The target was the sulfur carrier subunit of molybdopterin synthase from Pseudomonadota, a small protein involved in making the molybdenum cofactor. The site spanned a largely hydrophobic face of its strands, the neighbouring loops and the C-terminal tail. All structures and effects described here were computed, not measured.

Target sequence: MMRILFFGPVADRVKMRETQVEFNAGMTLHDVIARLGVQHPGAFSIVSFIAVNQVQIHDRQMVLNDNDEIAFMAKFSGG

Starting antibody Fv, numbered sequentially along each chain: VH: QVQLVESGPGLVQPSQSLSITCTVSGFSGTIKALHWVRQSPGKGLEWLGVILEEGYSLYNAAFISRLSITKDNSKSQVFFKMNSLQPNDTAVYYCDRSSGVDIGLDYWGQGTLVTVSA VL: DVLMTQSPLSLPVSLGDQASISCRSSQTLLDDDGNNGLEWYLQKPGQSPKLLIYKASNRYYGVPDRFSGSGSGTDFTLKISRVEAEDLGVYYCFQAHNGVRTFGGGTKLEIK

Computed backbone of the complex, before any changes:
Amino acid sequence: MMRILFFGPVADRVKMRETQVEFNAGMTLHDVIARLGVQHPGAFSIVSFIAVNQVQIHDRQMVLNDNDEIAFMAKFSGG
Amino acid sequence: QVQLVESGPGLVQPSQSLSITCTVSGFSGTIKALHWVRQSPGKGLEWLGVILEEGYSLYNAAFISRLSITKDNSKSQVFFKMNSLQPNDTAVYYCDRSSGVDIGLDYWGQGTLVTVSA
Amino acid sequence: DVLMTQSPLSLPVSLGDQASISCRSSQTLLDDDGNNGLEWYLQKPGQSPKLLIYKASNRYYGVPDRFSGSGSGTDFTLKISRVEAEDLGVYYCFQAHNGVRTFGGGTKLEIK
């Protein structure tokens, strides 16, 4: 299982702060974004910042590992 | 007026940990997103990380293995802890805040010099 | 990471001169809203950096109008129309585009 976190306006639109996504070998950040984006299109339209294990990731083709933590955010102060 | 004050040890021995406290004053409530930046002769200005209003911390990947940023809203303090210091970690360490989204870092502490002995 | 390259490294001037400082990023800083996540800071000797310009061209509160920022995408310029003694110090560009934050190497504005 992977841990999914939502912050700020993204959390407000998803109406939750945390969920889980089942991990499958070969899964990429793009796969998670696509799945969650179908479920929450209004929330994912304002996502501008994605972190994997507390580091910002720009490469959406990054291969994920089991128990990874993925955070979705809009812009924040200073950023 | 919002003010930021860094408080650190000054001198650190090699391989030891650095702890710096940023005290935020001039307002009440939850500490907004607060950034850490250091400045050294060898590497100039480096962004180290941020702690969000919600308490979630994000790090520069180069530091994530040895850096922890936490806070205590009841004390209006943010805590910076970095492990395994070496002489090239000698720098002035700043805490910084932005007054809004897209404004930039408009509040800086005075900085605290940390020297790691050779 | 986004690399930020400033030029020149040192800019000697006489008071009253116009000064121009360049900053180039290795990736576009233009976001979907048409804003550039580029900021300019001045650090005077013995002081913390101070914000001058945000979103490439917006002057921060209290910054004199002799300072102007321009540019978009990867190429940015800070201009000072008439340099005063209080403008001397090191100027840094800074990219704040989508979370990863990097500074330029600095440009020292100094008297000839």
């Amino acid at each position: 299982m992977m841990r999914i976190l939502f912050f700020g306006p993204v959390a407000d639109r998803v109406k939750m702060r945390e969920t889980q996504v089942e991990f499958n070998a070969g899964m990429t950040l793009h796969d998670v974004i696509a799945r969650l984006g179908v479920q929450h299109p209004g929330a994912f339209s304002i996502v501008s910042f994605i972190a994997v294990n507390q580091v910002q990731i720009h490469d959406r083709q990054m291969v994920l590992n089991d128990n990874d933590e993925i955070a979705f955010m809009a812009k924040f102060s200073g950023g | 007026q919002v003010q930021l004050v860094e408080s650190g040890p000054g001198l650190v021995q090699p391989s030891q940990s650095l702890s710096i406290t940023c005290t935020v004053s001039g307002f009440s409530g939850t500490i907004k997103a607060l950034h850490w930046v250091r400045q050294s002769p060898g590497k100039g200005l480096e962004w180290l990380g941020v702690i969000l209003e919600e308490g979630y911390s994000l790090y520069n990947a180069a530091f994530i293995s040895r850096l922890s940023i936490t806070k205590d809203n009841s004390k209006s303090q943010v805590f910076f802890k970095m492990n395994s210091l070496q002489p090239n970690d000698t720098a002035v360490y700043y805490c910084d805040r932005s007054s809004g989204v897209d404004i930039g870092l408009d509040y800086w502490g005075q900085g605290t010099l940390v020297t790691v002995s050779a | 990471d986004v690399l930020m390259t400033q030029s020149p490294l040192s800019l000697p001037v006489s008071l009253g001169d116009q000064a121009s400082i360049s900053c180039r990023s290795s990736q576009t800083l233009l976001d979907d809203d048409g804003n550039n996540g580029l900021e300019w800071y001045l650090q005077k000797p013995g002081q913390s950096p101070k914000l001058l310009i945000y979103k490439a061209s917006n002057r921060y509160y209290g910054v004199p109008d002799r300072f102007s920022g321009s540019g978009s995408g990867t190429d940015f310029t800070l201009k000072i129309s008439r340099v005063e003694a209080e403008d001397l110090g090191v100027y840094y560009c800074f990219q704040a585009h989508n979370g990863v934050r990097t500074f330029g190497g600095g440009t020292k504005l100094e008297i000839k």

Initially, heavy-chain Tyr56 lay across the target's Leu5, Phe7 and Ala71 and hydrogen bonded to its Glu69. Heavy-chain Val50, Leu52 and Leu58 gathered around target Phe76, while aspartates from both chains paired with target Lys75. Each mutant was compared with the parent, meaning the best design up to that point.

The bottom line on light-chain N98R was improved predicted binding. Both asparagine and arginine rested against target His58, so no new partner explained the gain, though the longer side chain may have covered the ring better. This mutant became the parent.

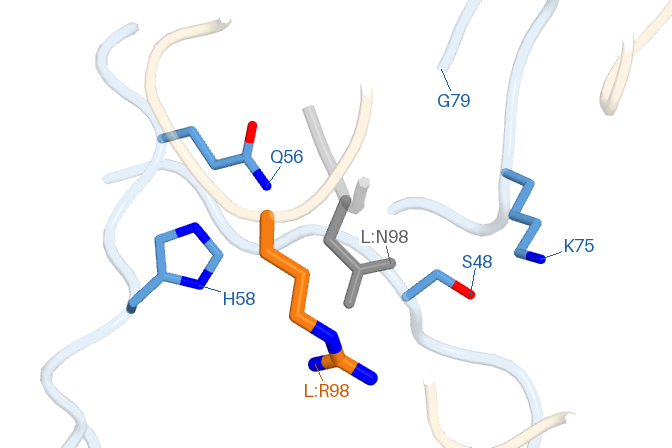
Light-chain N98R near target Gln56 and His58, with the old side chain gray, the new one orange and target residues blue. Here and below, any dashes link polar atoms that lie close in one sampled model; some don't hold up in repeat predictions, and the text doesn't count them.

Following heavy-chain L52W and S98Y, the modelled complex showed severely impaired binding. Leu52 had touched target Met73 and Phe76, and Ser98 had touched Ser77. Both new rings reached target Gly79, while heavy-chain His35 lost its hold on the tail and Val50 left Phe76. The added bulk probably displaced the tail, and the pair was dropped.

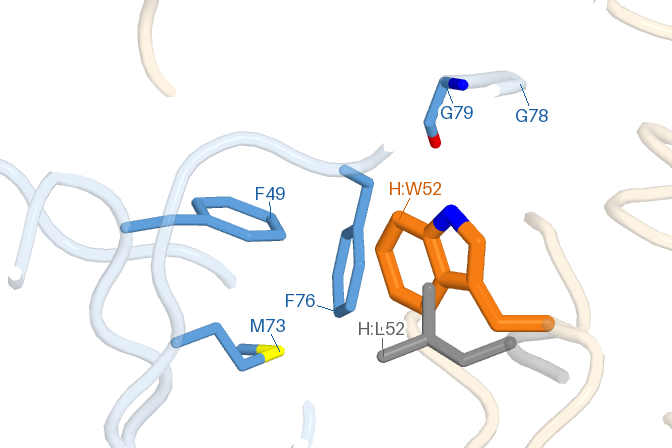
Heavy-chain L52W with target Phe49, Met73, Phe76 and Gly79.

With light-chain G37K and R101F, the binder was predicted to bind more tightly. Lys37 hydrogen bonded to the backbone of target Gly79, which the glycine had not reached, although it brought a like charge near target Lys75. Phe101 exchanged the arginine's contact with target Phe76 for Phe49 and Gly79, a plausible setting for an aromatic ring. Either mutation could have helped, and both were kept.

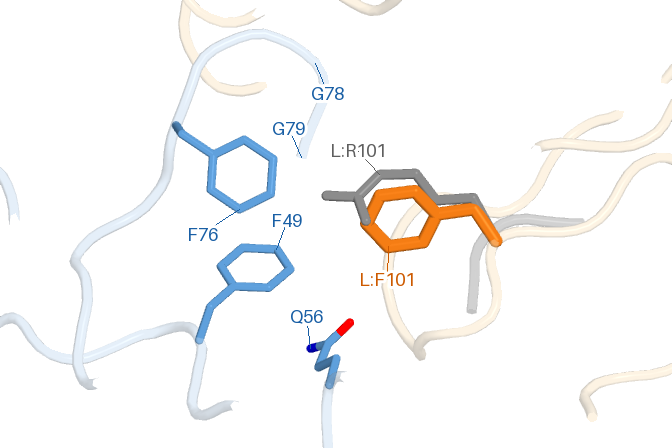
Light-chain R101F with target Phe49, Phe76 and Gly79.

When heavy-chain A33V, V50A and E54T went in with light-chain F101M, predicted affinity fell sharply. Val33 gained contact with target Phe76, but Ala50 lost it, and Thr54 lacked the glutamate's hydrogen bond to the target Gly8 backbone. Met101 shifted from target Phe49 and Gly79 to Phe76. With several contacts gone at once, no single cause stood out, and the parent stayed.

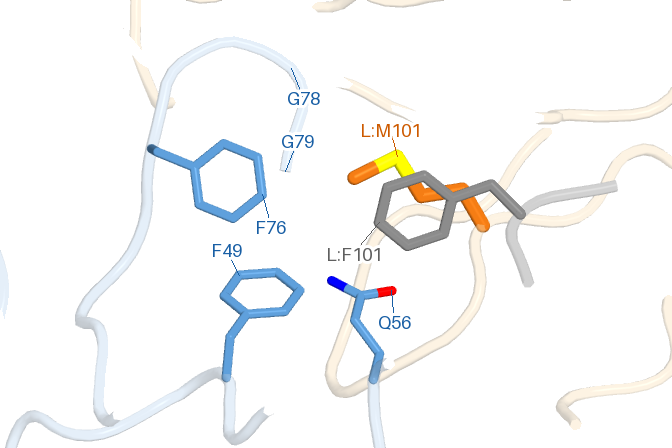
Light-chain F101M with target Phe49, Phe76 and Gly79.

For heavy-chain S57D and L105A with light-chain G99I and F101M, the bottom line was much poorer predicted binding. Asp57 still bonded to target Gln54, Ala105 met Gly79, and Ile99 added packing on Phe49 and Gln56. However, Met101 gave up Phe49, and hydrogen bonds broke between heavy-chain Tyr56 and target Glu69 and between light-chain Lys37 and the tail. The new contacts apparently could not compensate, and nothing was retained.

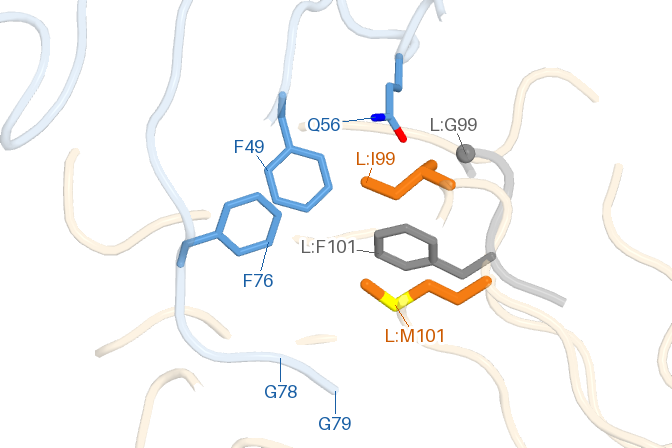
Light-chain G99I and F101M with target Phe49, Gln56 and Gly79.

After heavy-chain G100Q and G104H with light-chain K37H and A96Q, the complex showed greatly impaired binding in the model. Neither glutamine found a steady partner, His104 only grazed the tail, and His37 lost the lysine's bond to target Gly79. Heavy-chain contacts with target Phe76 and Ser77 also disappeared, suggesting that larger residues had crowded the tail or reshaped CDR-H3. The set was discarded.

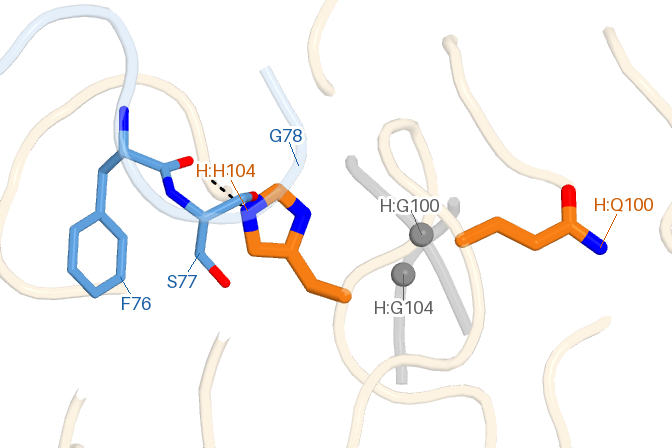
Heavy-chain G104H and G100Q with target Phe76, Ser77 and Gly78, the old binder laid onto the new pose.

Following light-chain A96S and V100P, the binder was expected to hold the target more tightly. Ser96, like the alanine, only brushed target Gly78 and Gly79, and position 100 made no steady contact either way. The contacts did not explain the gain, though proline might have stiffened CDR-L3. Both mutations carried forward.

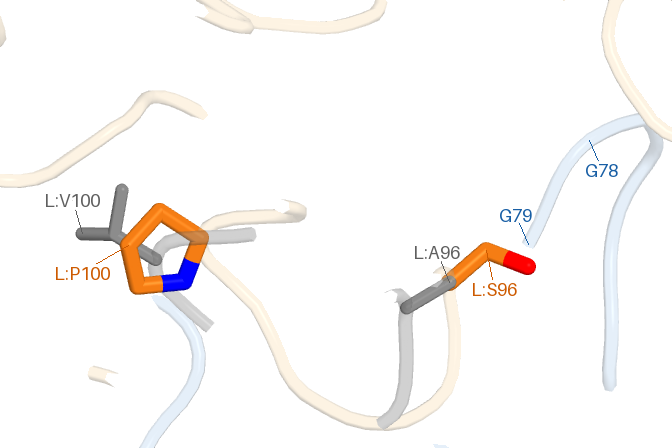
Light-chain A96S and V100P with target Gly78 and Gly79.

When light-chain N35P and R98L were introduced, predicted affinity held about level. Pro35 lost only a glancing contact with target Lys75. Leu98 still packed against target His58 without the hydrogen bond that arginine made in this parent, hinting that packing mattered more there than charge. The parent was unchanged.

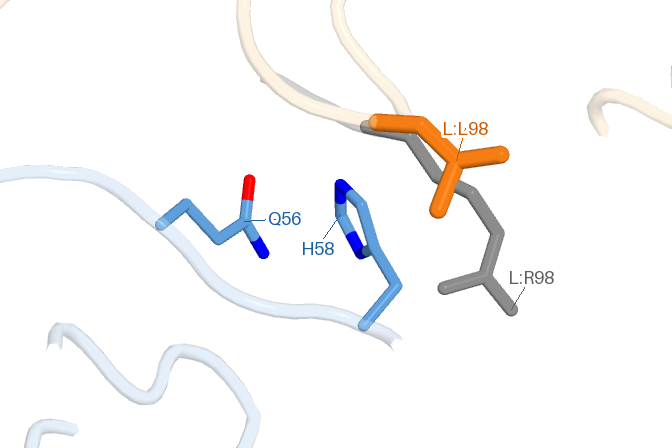
Light-chain R98L with target Gln56 and His58.

Light-chain G99S came down to poorer predicted binding. The glycine backbone had hydrogen bonded to target Gln56 and His58, whereas serine packed on Gln56 and kept only that bond. Glycine tolerates backbone angles that other residues resist, which may have let this loop reach both partners. It stayed in place.

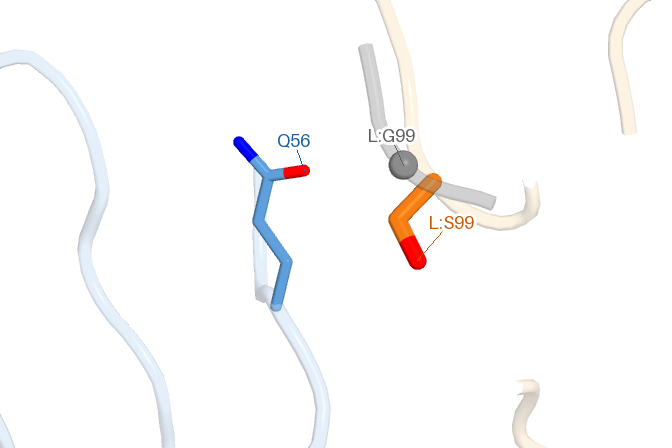
Light-chain G99S with target Gln56.

Following heavy-chain L58R and light-chain D33N, the complex showed drastically impaired predicted binding. Leu58 had nestled against target Gln54, Met73 and Phe76, and Asp33 had formed a salt bridge with Lys75. No reliable pose emerged, so the new contacts were unknown. Charging a hydrophobic contact and removing an ion pair were both plausible costs, and neither mutation was kept.

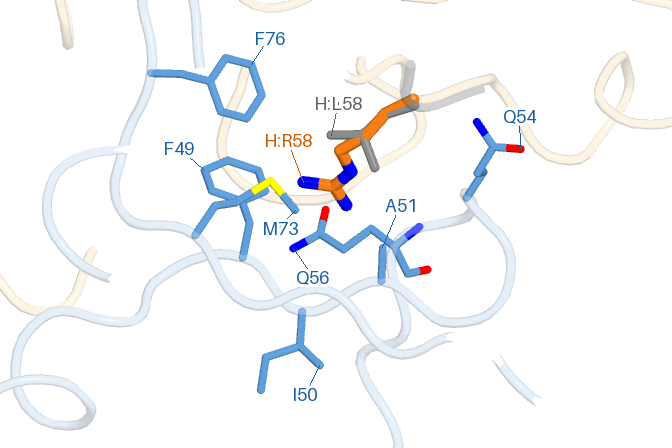
Heavy-chain L58R with target Gln54, Met73 and Phe76, the mutant laid onto the earlier design's pose.

With heavy-chain E54D and light-chain R98N, the binder was expected to bind less tightly. Asp54 preserved the contacts with target Phe7 and Gly8, and Asn98 those with His58, but heavy-chain Tyr56 lost its bond to target Glu69. The drop was consistent with the earlier preference for arginine over asparagine, although the shorter acid could have contributed. The parent stood.

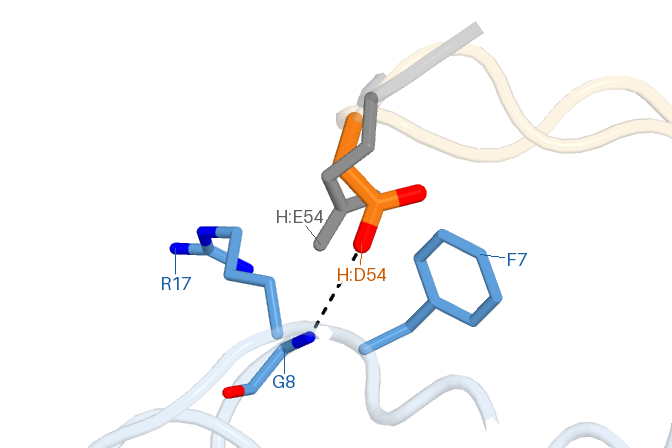
Heavy-chain E54D with target Phe7 and Gly8.

When heavy-chain L58K and S98Y were put in, computed affinity fell steeply. Leu58 had packed on target Met73 and Phe76, while Ser98 had touched Ser77 and bonded to the Gly78 backbone. The mutant could not be placed with confidence. A charge on the hydrophobic face or a ring crowding the tail might have been responsible, and both were abandoned.

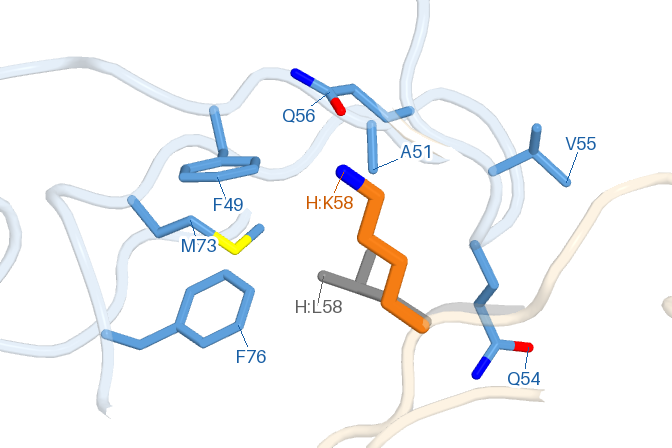
Heavy-chain L58K with target Phe49, Met73 and Phe76, the mutant laid onto the earlier design's pose.

The bottom line on heavy-chain A33P, S98A and L105F with light-chain H97T was better predicted binding. Ala98 stayed against target Ser77 but gave up the serine's bond to Gly78. Pro33 and Phe105 skimmed the tail as their predecessors had, and Thr97 remained out of contact. Elsewhere, heavy-chain Tyr56 gained packing on target Glu69, and light-chain Lys37 no longer sat close to target Lys75. The benefit may have been indirect, and all four entered the parent.

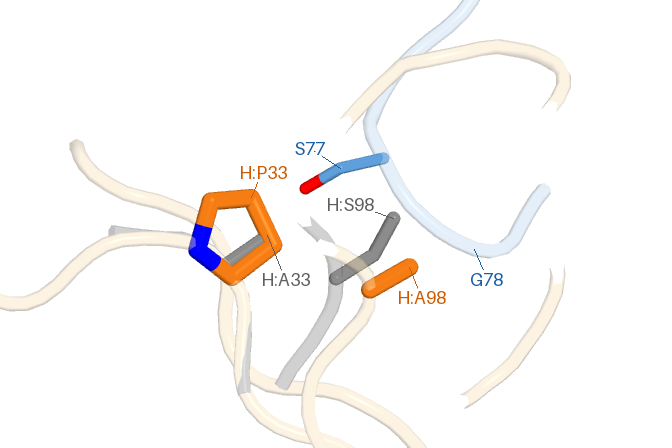
Heavy-chain S98A and A33P with target Ser77 and Gly78.

After heavy-chain L52K, S57K, V101L and D102N, the modelled complex showed far weaker binding. Lys52 put a charge where leucine had met target Met73 and Phe76, and Lys57 lost the backbone bond to Gln54. Leu101 slid from target Lys75 and Phe76 to Ser77, while Asn102 forfeited the Lys75 salt bridge. Any of these could have hurt, and none was adopted.

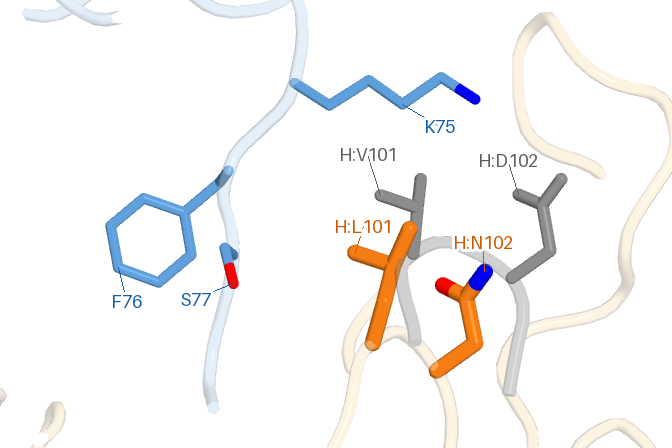
Heavy-chain V101L and D102N with target Lys75, Phe76 and Ser77.

Following heavy-chain L52M, Y56L, L58V and A98S, the binder was predicted to bind much less tightly. Met52 added target Phe49 and Ser98 still touched Ser77. But Leu56 reached only target Phe7 and Met73, losing the tyrosine's broad footprint and Glu69 bond, and Val58 withdrew from Met73 and Phe76. Those two smaller side chains were the likeliest causes, and the parent remained.

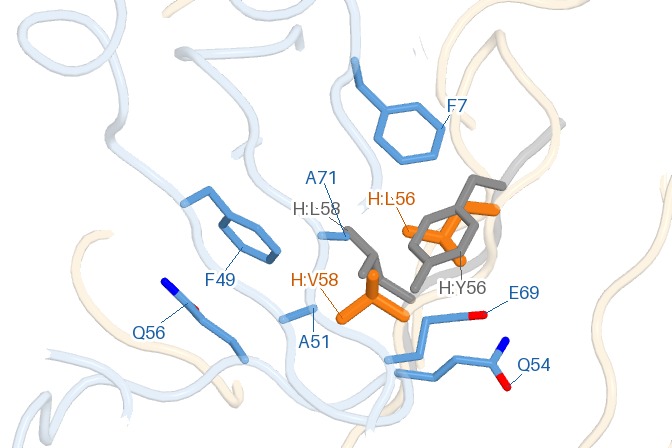
Heavy-chain Y56L and L58V with target Phe7, Phe49, Gln54 and Glu69.

When heavy-chain L58N was introduced alone, predicted affinity dropped heavily. Leucine had bridged target Phe49, Gln54, Met73 and Phe76, whereas asparagine kept only Phe49. Because the two are similar in size, this pointed to a need for hydrophobic packing, in keeping with the arginine, lysine and shorter valine mutants. Leucine was retained.

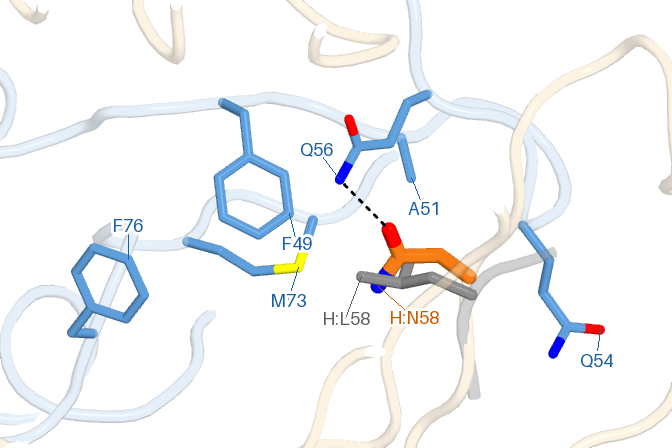
Heavy-chain L58N with target Phe49, Gln54, Met73 and Phe76.

For heavy-chain Y56T and F105Y, the upshot was much poorer predicted binding. Thr56 touched only target Phe7, surrendering Leu5, Gln54, Glu69 and Ala71. Tyr105 gained a backbone hydrogen bond to target Gly78, which phenylalanine had merely grazed, but this apparently could not offset the missing ring at 56. The pair was set aside.

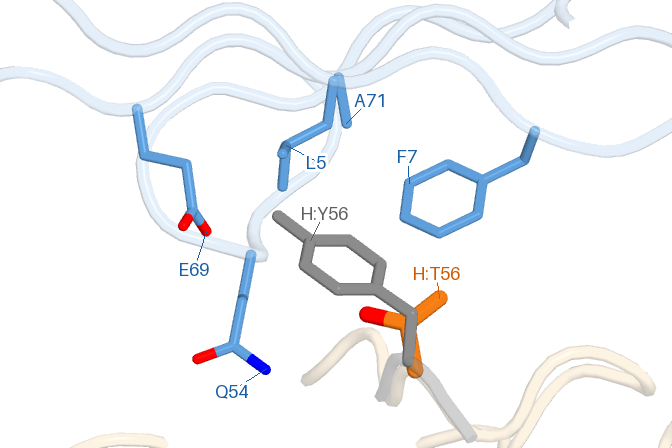
Heavy-chain Y56T with target Leu5, Phe7, Gln54, Glu69 and Ala71.

The best design overall therefore carried heavy-chain A33P, S98A and L105F with light-chain G37K, A96S, H97T, N98R, V100P and R101F. Its interface was modelled with confidence, and its predicted binding was far better than at the start.

Its sequence: VH: QVQLVESGPGLVQPSQSLSITCTVSGFSGTIKPLHWVRQSPGKGLEWLGVILEEGYSLYNAAFISRLSITKDNSKSQVFFKMNSLQPNDTAVYYCDRASGVDIGFDYWGQGTLVTVSA VL: DVLMTQSPLSLPVSLGDQASISCRSSQTLLDDDGNNKLEWYLQKPGQSPKLLIYKASNRYYGVPDRFSGSGSGTDFTLKISRVEAEDLGVYYCFQSTRGPFTFGGGTKLEIK

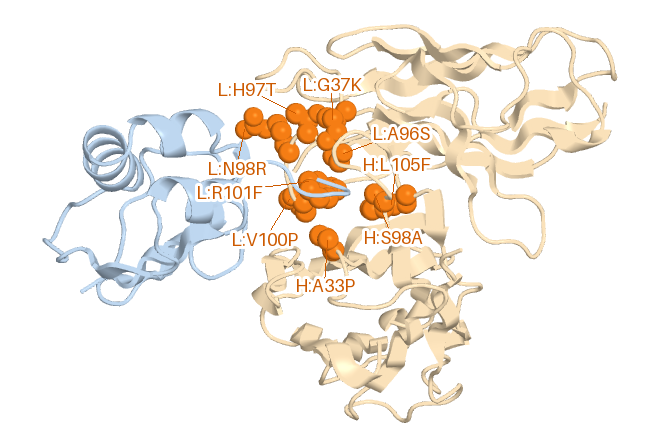
The whole final complex, with the target pale blue, the binder pale orange and side chains that differ from the start as orange spheres.

For this target, the predictions favored a hydrophobic core built on CDR-H2: heavy-chain Tyr56 spanning the strands and bonding to target Glu69, Leu58 against target Phe49, Met73 and Phe76, and Val50 and Leu52 alongside. Around it, they favored aspartates at heavy-chain 102 and light-chain 31 and 33 facing target Lys75, a long side chain at light-chain 98 against target His58, and glycine at light-chain 99. Light-chain Lys37 and Phe101 were favored as a pair near the end of the target's tail. They disfavored polar or charged residues in the core, smaller ones at heavy-chain 56 and 58, and bulk at heavy-chain 98, although of these only the polar swap at 58 was tested alone.